Designing a nanobody against an acylphosphatase

The target is an acylphosphatase from Desulfuromonadales.

Target sequence: MSCFAHQYADEDYLRVLLTIRGQVQGVSFRKQALKRALELNVSGWIKNLDDGSVQGCLEGAAPDVEELLQWCSLGPEPARVQSIESEFHDYAGEFDGFYIIYPD

Starting nanobody, numbered sequentially like the target: QVQLVESGGGSVQAGGSLRLSCAASGNTSSIFILGWFRQGPGKEREGVASIIVRRGSTYYTDSVKGRFTISQDNAKNTIYLQMNSLKPEDTAMYFCAGLAAVSSSSRRAIYSMYWGRGTQVTVSS

All structures and effects on binding described here are computed, not measured.

1. The first variant combines T58P in CDR2 with S112D in CDR3. T58 only grazes target Q70, and S112 lies lightly against target Q82 and S83. With both mutations in place, the binder is predicted to outbind the starting design, and both are kept. The new side chains remain peripheral, while binder M113 gains contact with target S73. These contacts do not clearly explain the gain.

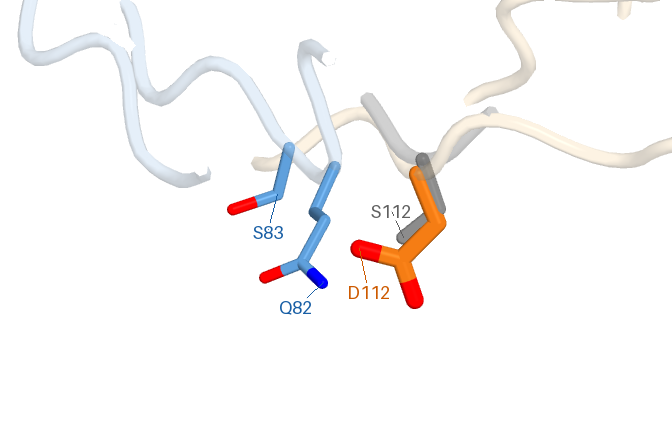
S112D near target Q82 and S83, with the old side chain gray, the new one orange and target residues blue. Here and below, any dashes link polar atoms that lie close in one sampled model; the text follows the consensus of the predictions, so the two can differ.

2. Y59M changes a CDR2 tyrosine resting against target R36, Q70, W71 and L74. R107Q replaces a CDR3 arginine that hydrogen-bonds to target F88 and forms a salt bridge with D90. After these mutations, the binder is expected to bind as before, so neither is kept. M59 retains all but R36, while Q107 has no steady partner. The pose shifts and binder E46 pairs with target R80, perhaps offsetting the losses.

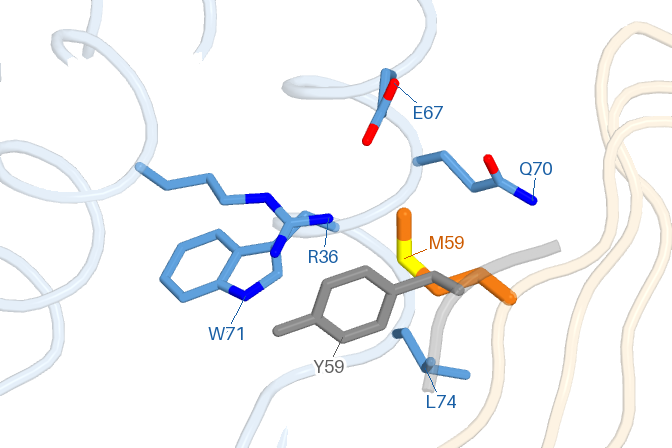
Y59M with target R36, Q70, W71 and L74.

3. Y59I alters the same tyrosine, and M113L replaces a CDR3 methionine touching target S73, V81 and Q82. The pair seems favorable to predicted binding and is carried forward. I59 covers target Q70, W71 and L74, while L113 settles against S83 and I84. As the pose shifts, binder E46 forms a salt bridge with target R80, and binder R45 escapes that arginine's like charge. The previous variant shared this change, so the new nonpolar packing may also matter.

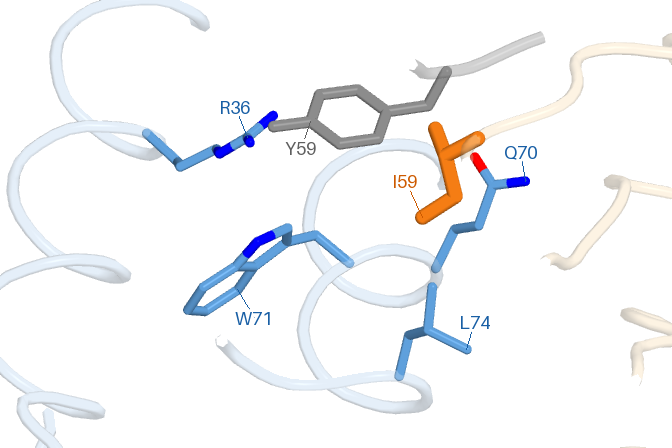
Y59I with target R36, Q70, W71 and L74.

4. I59Y restores the tyrosine over target Q70, W71 and L74, while I110V shortens a CDR3 side chain lying against target E85 and E87. For this binder, the pair is predicted to be binding-neutral and is dropped. Y59 adds a hydrogen bond to target R36, and V110 keeps its neighbors. Either an aromatic or an aliphatic side chain apparently suits position 59.

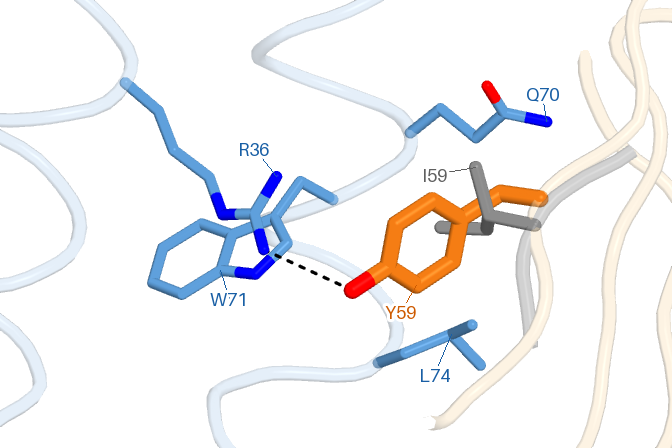
I59Y with target R36, Q70, W71 and L74.

5. R108G removes a CDR3 side chain touching target E87 and hydrogen-bonding to H89. L113V shortens the leucine against target S83 and I84. With these in place, the binder is predicted to fall far short of the best design so far. G108 makes only glancing contacts, V113 moves to target V81 and Q82, and binder E46 loses target R80. Lost side-chain contacts and glycine's flexibility could both unsettle CDR3.

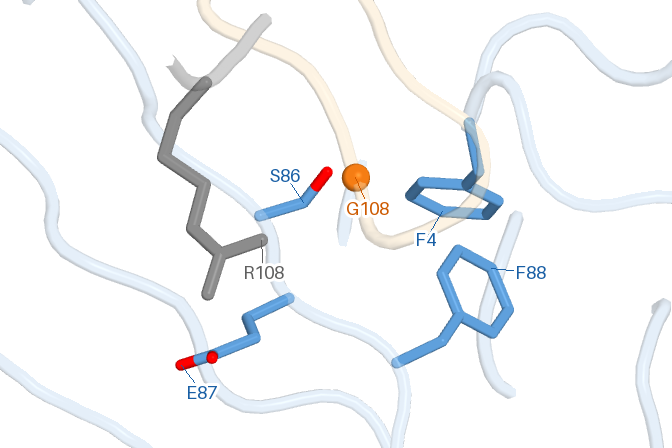
R108G near target S86, E87 and F88, with the old binder laid onto the new pose.

6. T28V and S29A remove hydroxyls from CDR1 residues that brush target C3 and F4, with S29 also near A5. After these mutations, the binder is predicted to bind much as before, and neither is retained. The replacements still only skim the target's N-terminal segment, which probably explains their small effect.

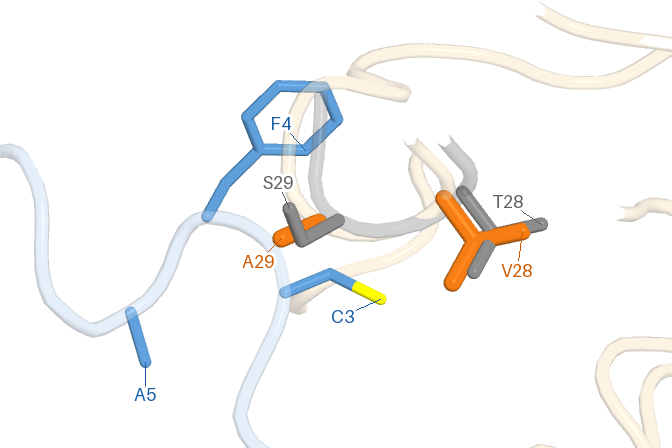
T28V and S29A near target C3, F4 and A5.

7. F32I replaces a CDR1 ring nestled among target H6, E66, L69 and F88. A109G trims a CDR3 residue whose backbone hydrogen-bonds to target F88. The pair seems inconsequential for predicted binding and is set aside. I32 keeps only F88, and G109 preserves the backbone bond, which needs no side chain. New contacts from binder R54 to target Y8 and D10 may compensate for those lost.

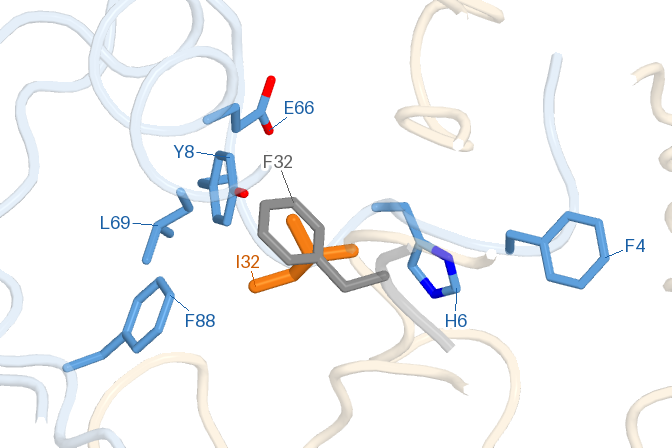
F32I with target H6, E66, L69 and F88.

8. T28F enlarges the residue at the fringe of target C3 and F4, while I52A shrinks a CDR2 side chain lying against target E66 and Q70. For this binder, the pair is predicted to hinder binding. F28 reaches target C3, but A52 scarcely meets the helix, and binder D112 loses its hydrogen bonds to the target backbone. A peripheral contact probably cannot repay these losses.

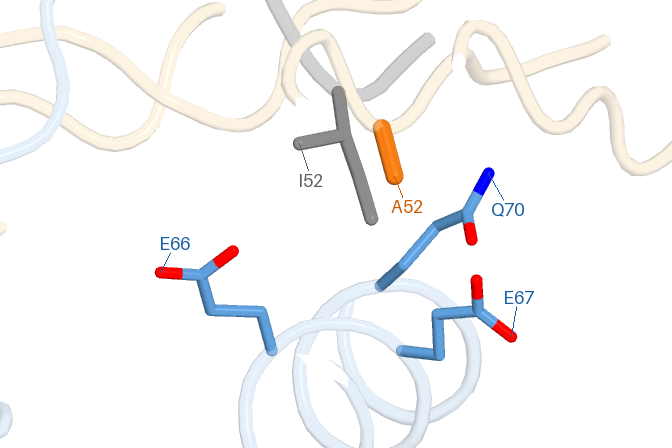
I52A with target E66, E67 and Q70.

9. F32Y adds a hydroxyl to the ring among target H6, E66, L69 and F88. L113S puts a small polar residue in place of the leucine against target S83 and I84. With both in place, the binder is predicted to underperform the best design so far by a wide margin. Y32 hydrogen-bonds to target E66 and S113 to the backbone of V81 and Q82, but the pose shifts and binder E46 loses target R80. As with valine, a smaller residue at 113 may fail to hold CDR3 in position.

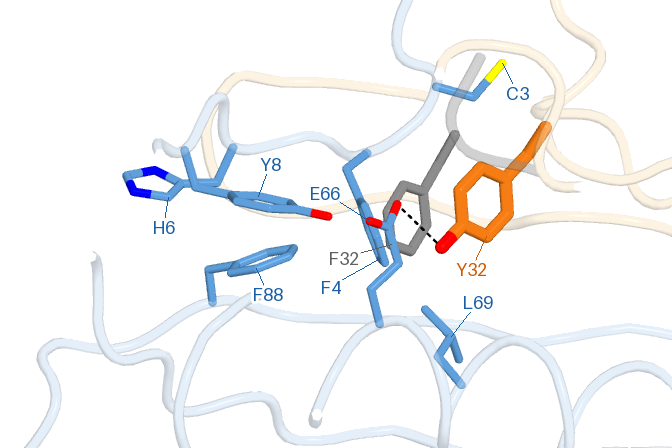
F32Y with target F4, H6, E66, L69 and F88.

10. R54I and R55K replace neighboring CDR2 arginines. R54 forms salt bridges with target D10 and E66, while R55 pairs with D10 and touches P63. After these mutations, the binder is expected to bind far more loosely. K55 reaches both acids, but I54 touches only target M1, and the shifted pose breaks the bridge from binder E46 to target R80. A lone lysine seems insufficient for this acidic patch.

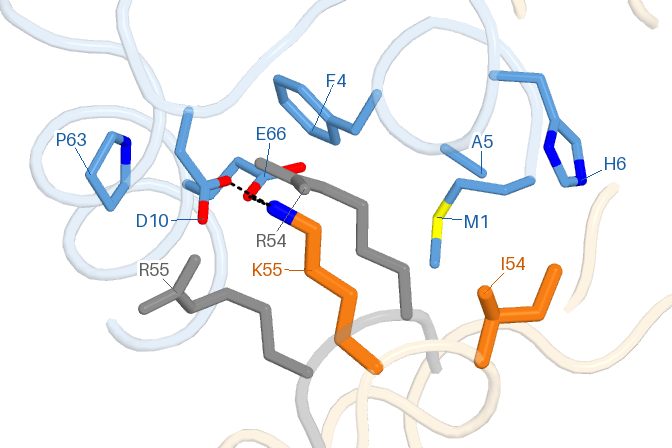
R54I and R55K with target M1, D10, P63 and E66.

11. R54H changes the arginine bridging target D10 and E66. Y111R replaces a CDR3 tyrosine that rests on target F88 and shares a backbone bond with S86. The pair seems unfavorable to predicted binding. R111 keeps both contacts and adds a hydrogen bond to target Q7, whereas H54 only hydrogen-bonds to E66. Histidine is shorter and mostly uncharged, making the lost salt bridges a plausible cause.

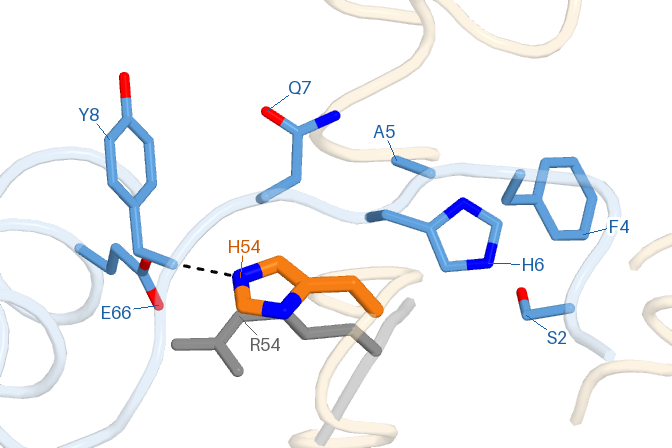
R54H with target H6, Y8 and E66.

12. I51L and S57G alter CDR2 near target Q70, which I51 grazes and S57 hydrogen-bonds through its backbone. For this binder, the pair is expected to be binding-neutral and is not kept. L51 stays peripheral and G57 retains the bond, suggesting that neither original side chain contributes much.

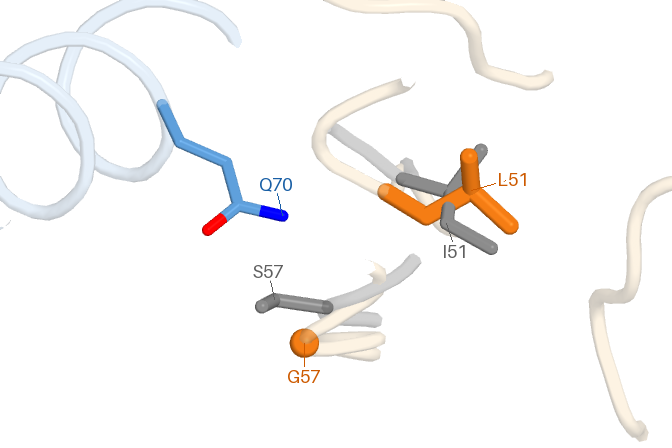
I51L and S57G near target Q70.

13. I110V again trims the residue against target E85 and E87. D112N neutralizes an aspartate that touches target S83 and E85 and hydrogen-bonds to the backbone of I84 and E85. With these in place, the binder is predicted to trail the best design so far badly. V110 keeps only E85, N112 loses the backbone bonds, and the pose shifts. Since I110V was tolerated in variant 4, D112N is the likelier cause, perhaps because a carboxylate accepts bonds from backbone NH groups better than an amide does.

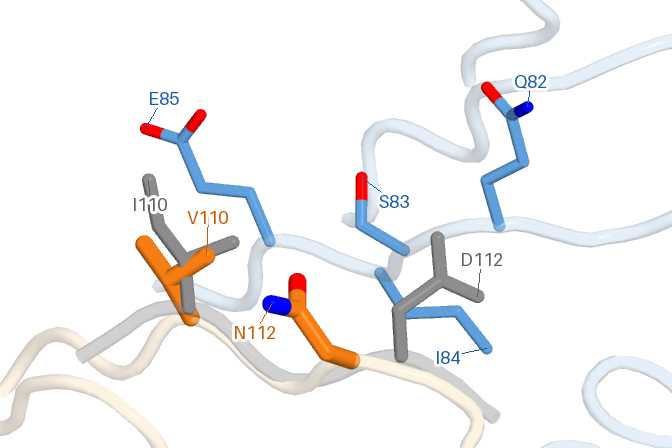
D112N and I110V near target S83, I84 and E85, with the old binder laid onto the new pose.

14. I59T puts a smaller, polar residue over target Q70, W71 and L74. A109L enlarges the alanine whose backbone bonds to target F88. After these mutations, the binder is predicted to bind much more loosely. T59 hydrogen-bonds to Q70 but gives up the nonpolar contacts, and L109 pairs with target S86 instead of F88. Poorer helix coverage and a slipped strand pairing could each contribute.

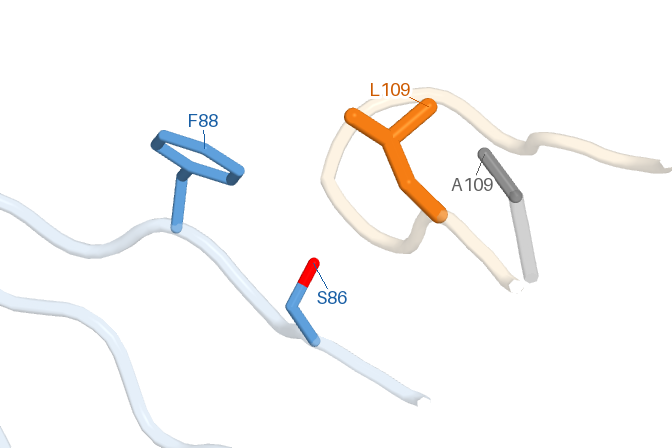
A109L near target S86 and F88, with the old binder laid onto the new pose.

15. F32I again replaces the ring among target H6, E66, L69 and F88, now with S57Y at the residue whose backbone bonds to target Q70. The pair seems favorable to predicted binding, and both mutations are kept. I32 touches only F88. Y57 preserves the backbone bond and lays its ring against target E67, which also gains a salt bridge from binder R55. F32I brought no gain alongside A109G, so the tyrosine is the likelier contributor.

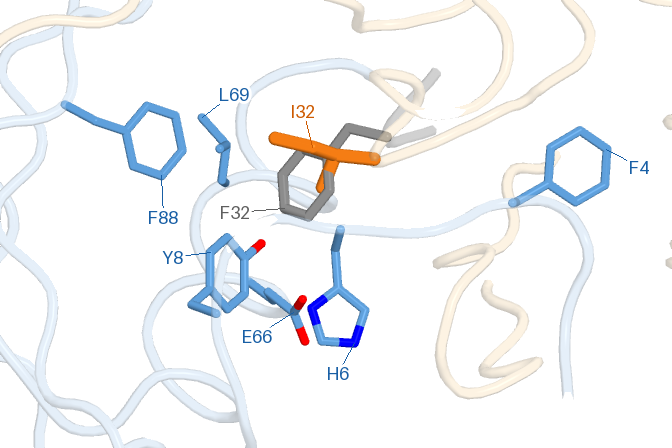
F32I with target H6, E66, L69 and F88.

16. R55K changes an arginine that now touches target P63 and pairs with E66 and E67. Y111H alters the residue contacting target S86 and F88. For this binder, the pair is predicted to hinder binding. H111 keeps those contacts, but K55 leaves the helix for target D10. Lysine may be less able than arginine's broad charged group to span adjacent glutamates.

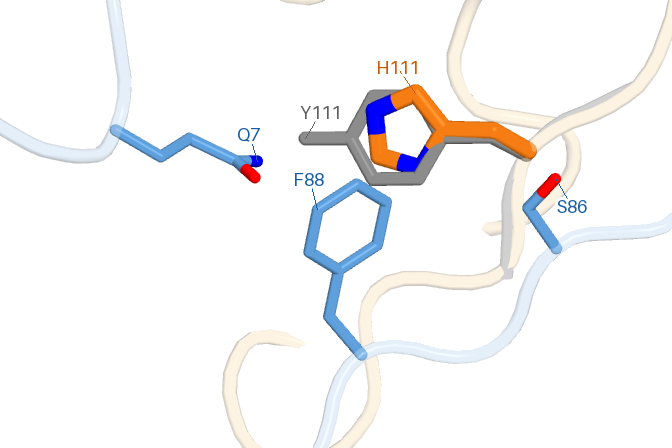
Y111H with target Q7, S86 and F88.

17. I33N replaces a CDR1 residue against target L69 and Q70, and V53S a CDR2 residue against target F4. With both in place, the binder is predicted to fall well below the best design so far. N33 hardly reaches Q70, while S53 keeps F4 and adds a hydrogen bond to its backbone. Binder I110 also loses target E85 and E87. The new polar bond probably cannot replace the lost packing.

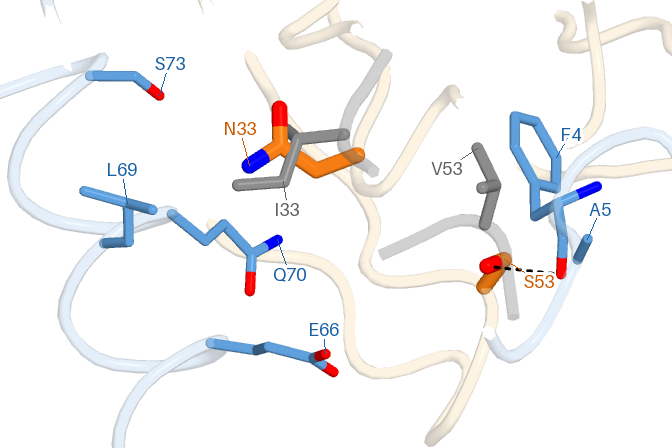
I33N and V53S with target F4, L69 and Q70.

18. P58Y changes the proline skimming target Q70, and I59N replaces the isoleucine against target Q70 and L74. After these mutations, the binder is predicted to bind more loosely. Y58 stays peripheral, N59 makes only faint contact, and binder W115 no longer rests against target Q82. As with threonine, a small polar residue at 59 seems poorly suited to the exposed leucine.

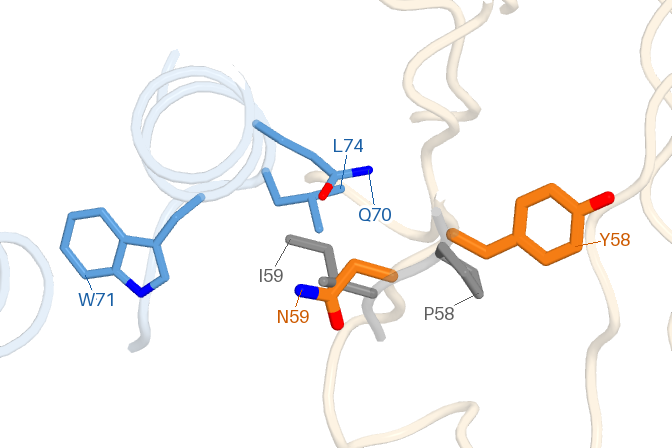
P58Y and I59N with target Q70, W71 and L74.

The best design overall is variant 15, carrying F32I, S57Y, T58P, Y59I, S112D and M113L. It is predicted to bind far better than the starting nanobody, and its interface is modelled with confidence.

Final sequence: QVQLVESGGGSVQAGGSLRLSCAASGNTSSIIILGWFRQGPGKEREGVASIIVRRGYPIYTDSVKGRFTISQDNAKNTIYLQMNSLKPEDTAMYFCAGLAAVSSSSRRAIYDLYWGRGTQVTVSS

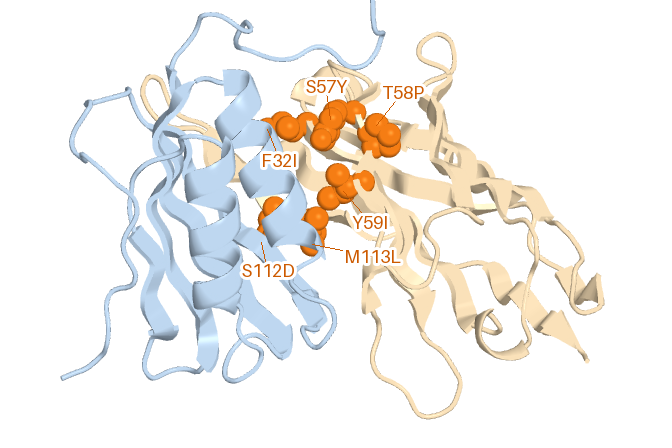
The final complex, with the target pale blue, the binder pale orange and side chains that differ from the start shown as orange spheres.

The predictions favor a binder that covers the target's helix from P63 to L74 and pairs with its strand from Q82 to H89, although paired mutations leave individual contributions uncertain. Along the helix, they favor nonpolar bulk at binder positions 33, 52 and 59, with tyrosine at 57 against target E67. Arginines at 54 and 55 suit the acidic patch of target D10, E66 and E67.

Along the strand, the favored CDR3 has a small residue at 109, arginine at 108, aspartate at 112 and leucine at 113. This arrangement preserves backbone bonds to target S86 and F88, and accompanies the salt bridge from binder framework E46 to target R80. Binder positions 28, 29, 32 and 51 appear more forgiving. The predictions argue against shrinking the helix contacts or making them polar, replacing either CDR2 arginine, neutralizing D112, enlarging A109, or shortening R108 or L113.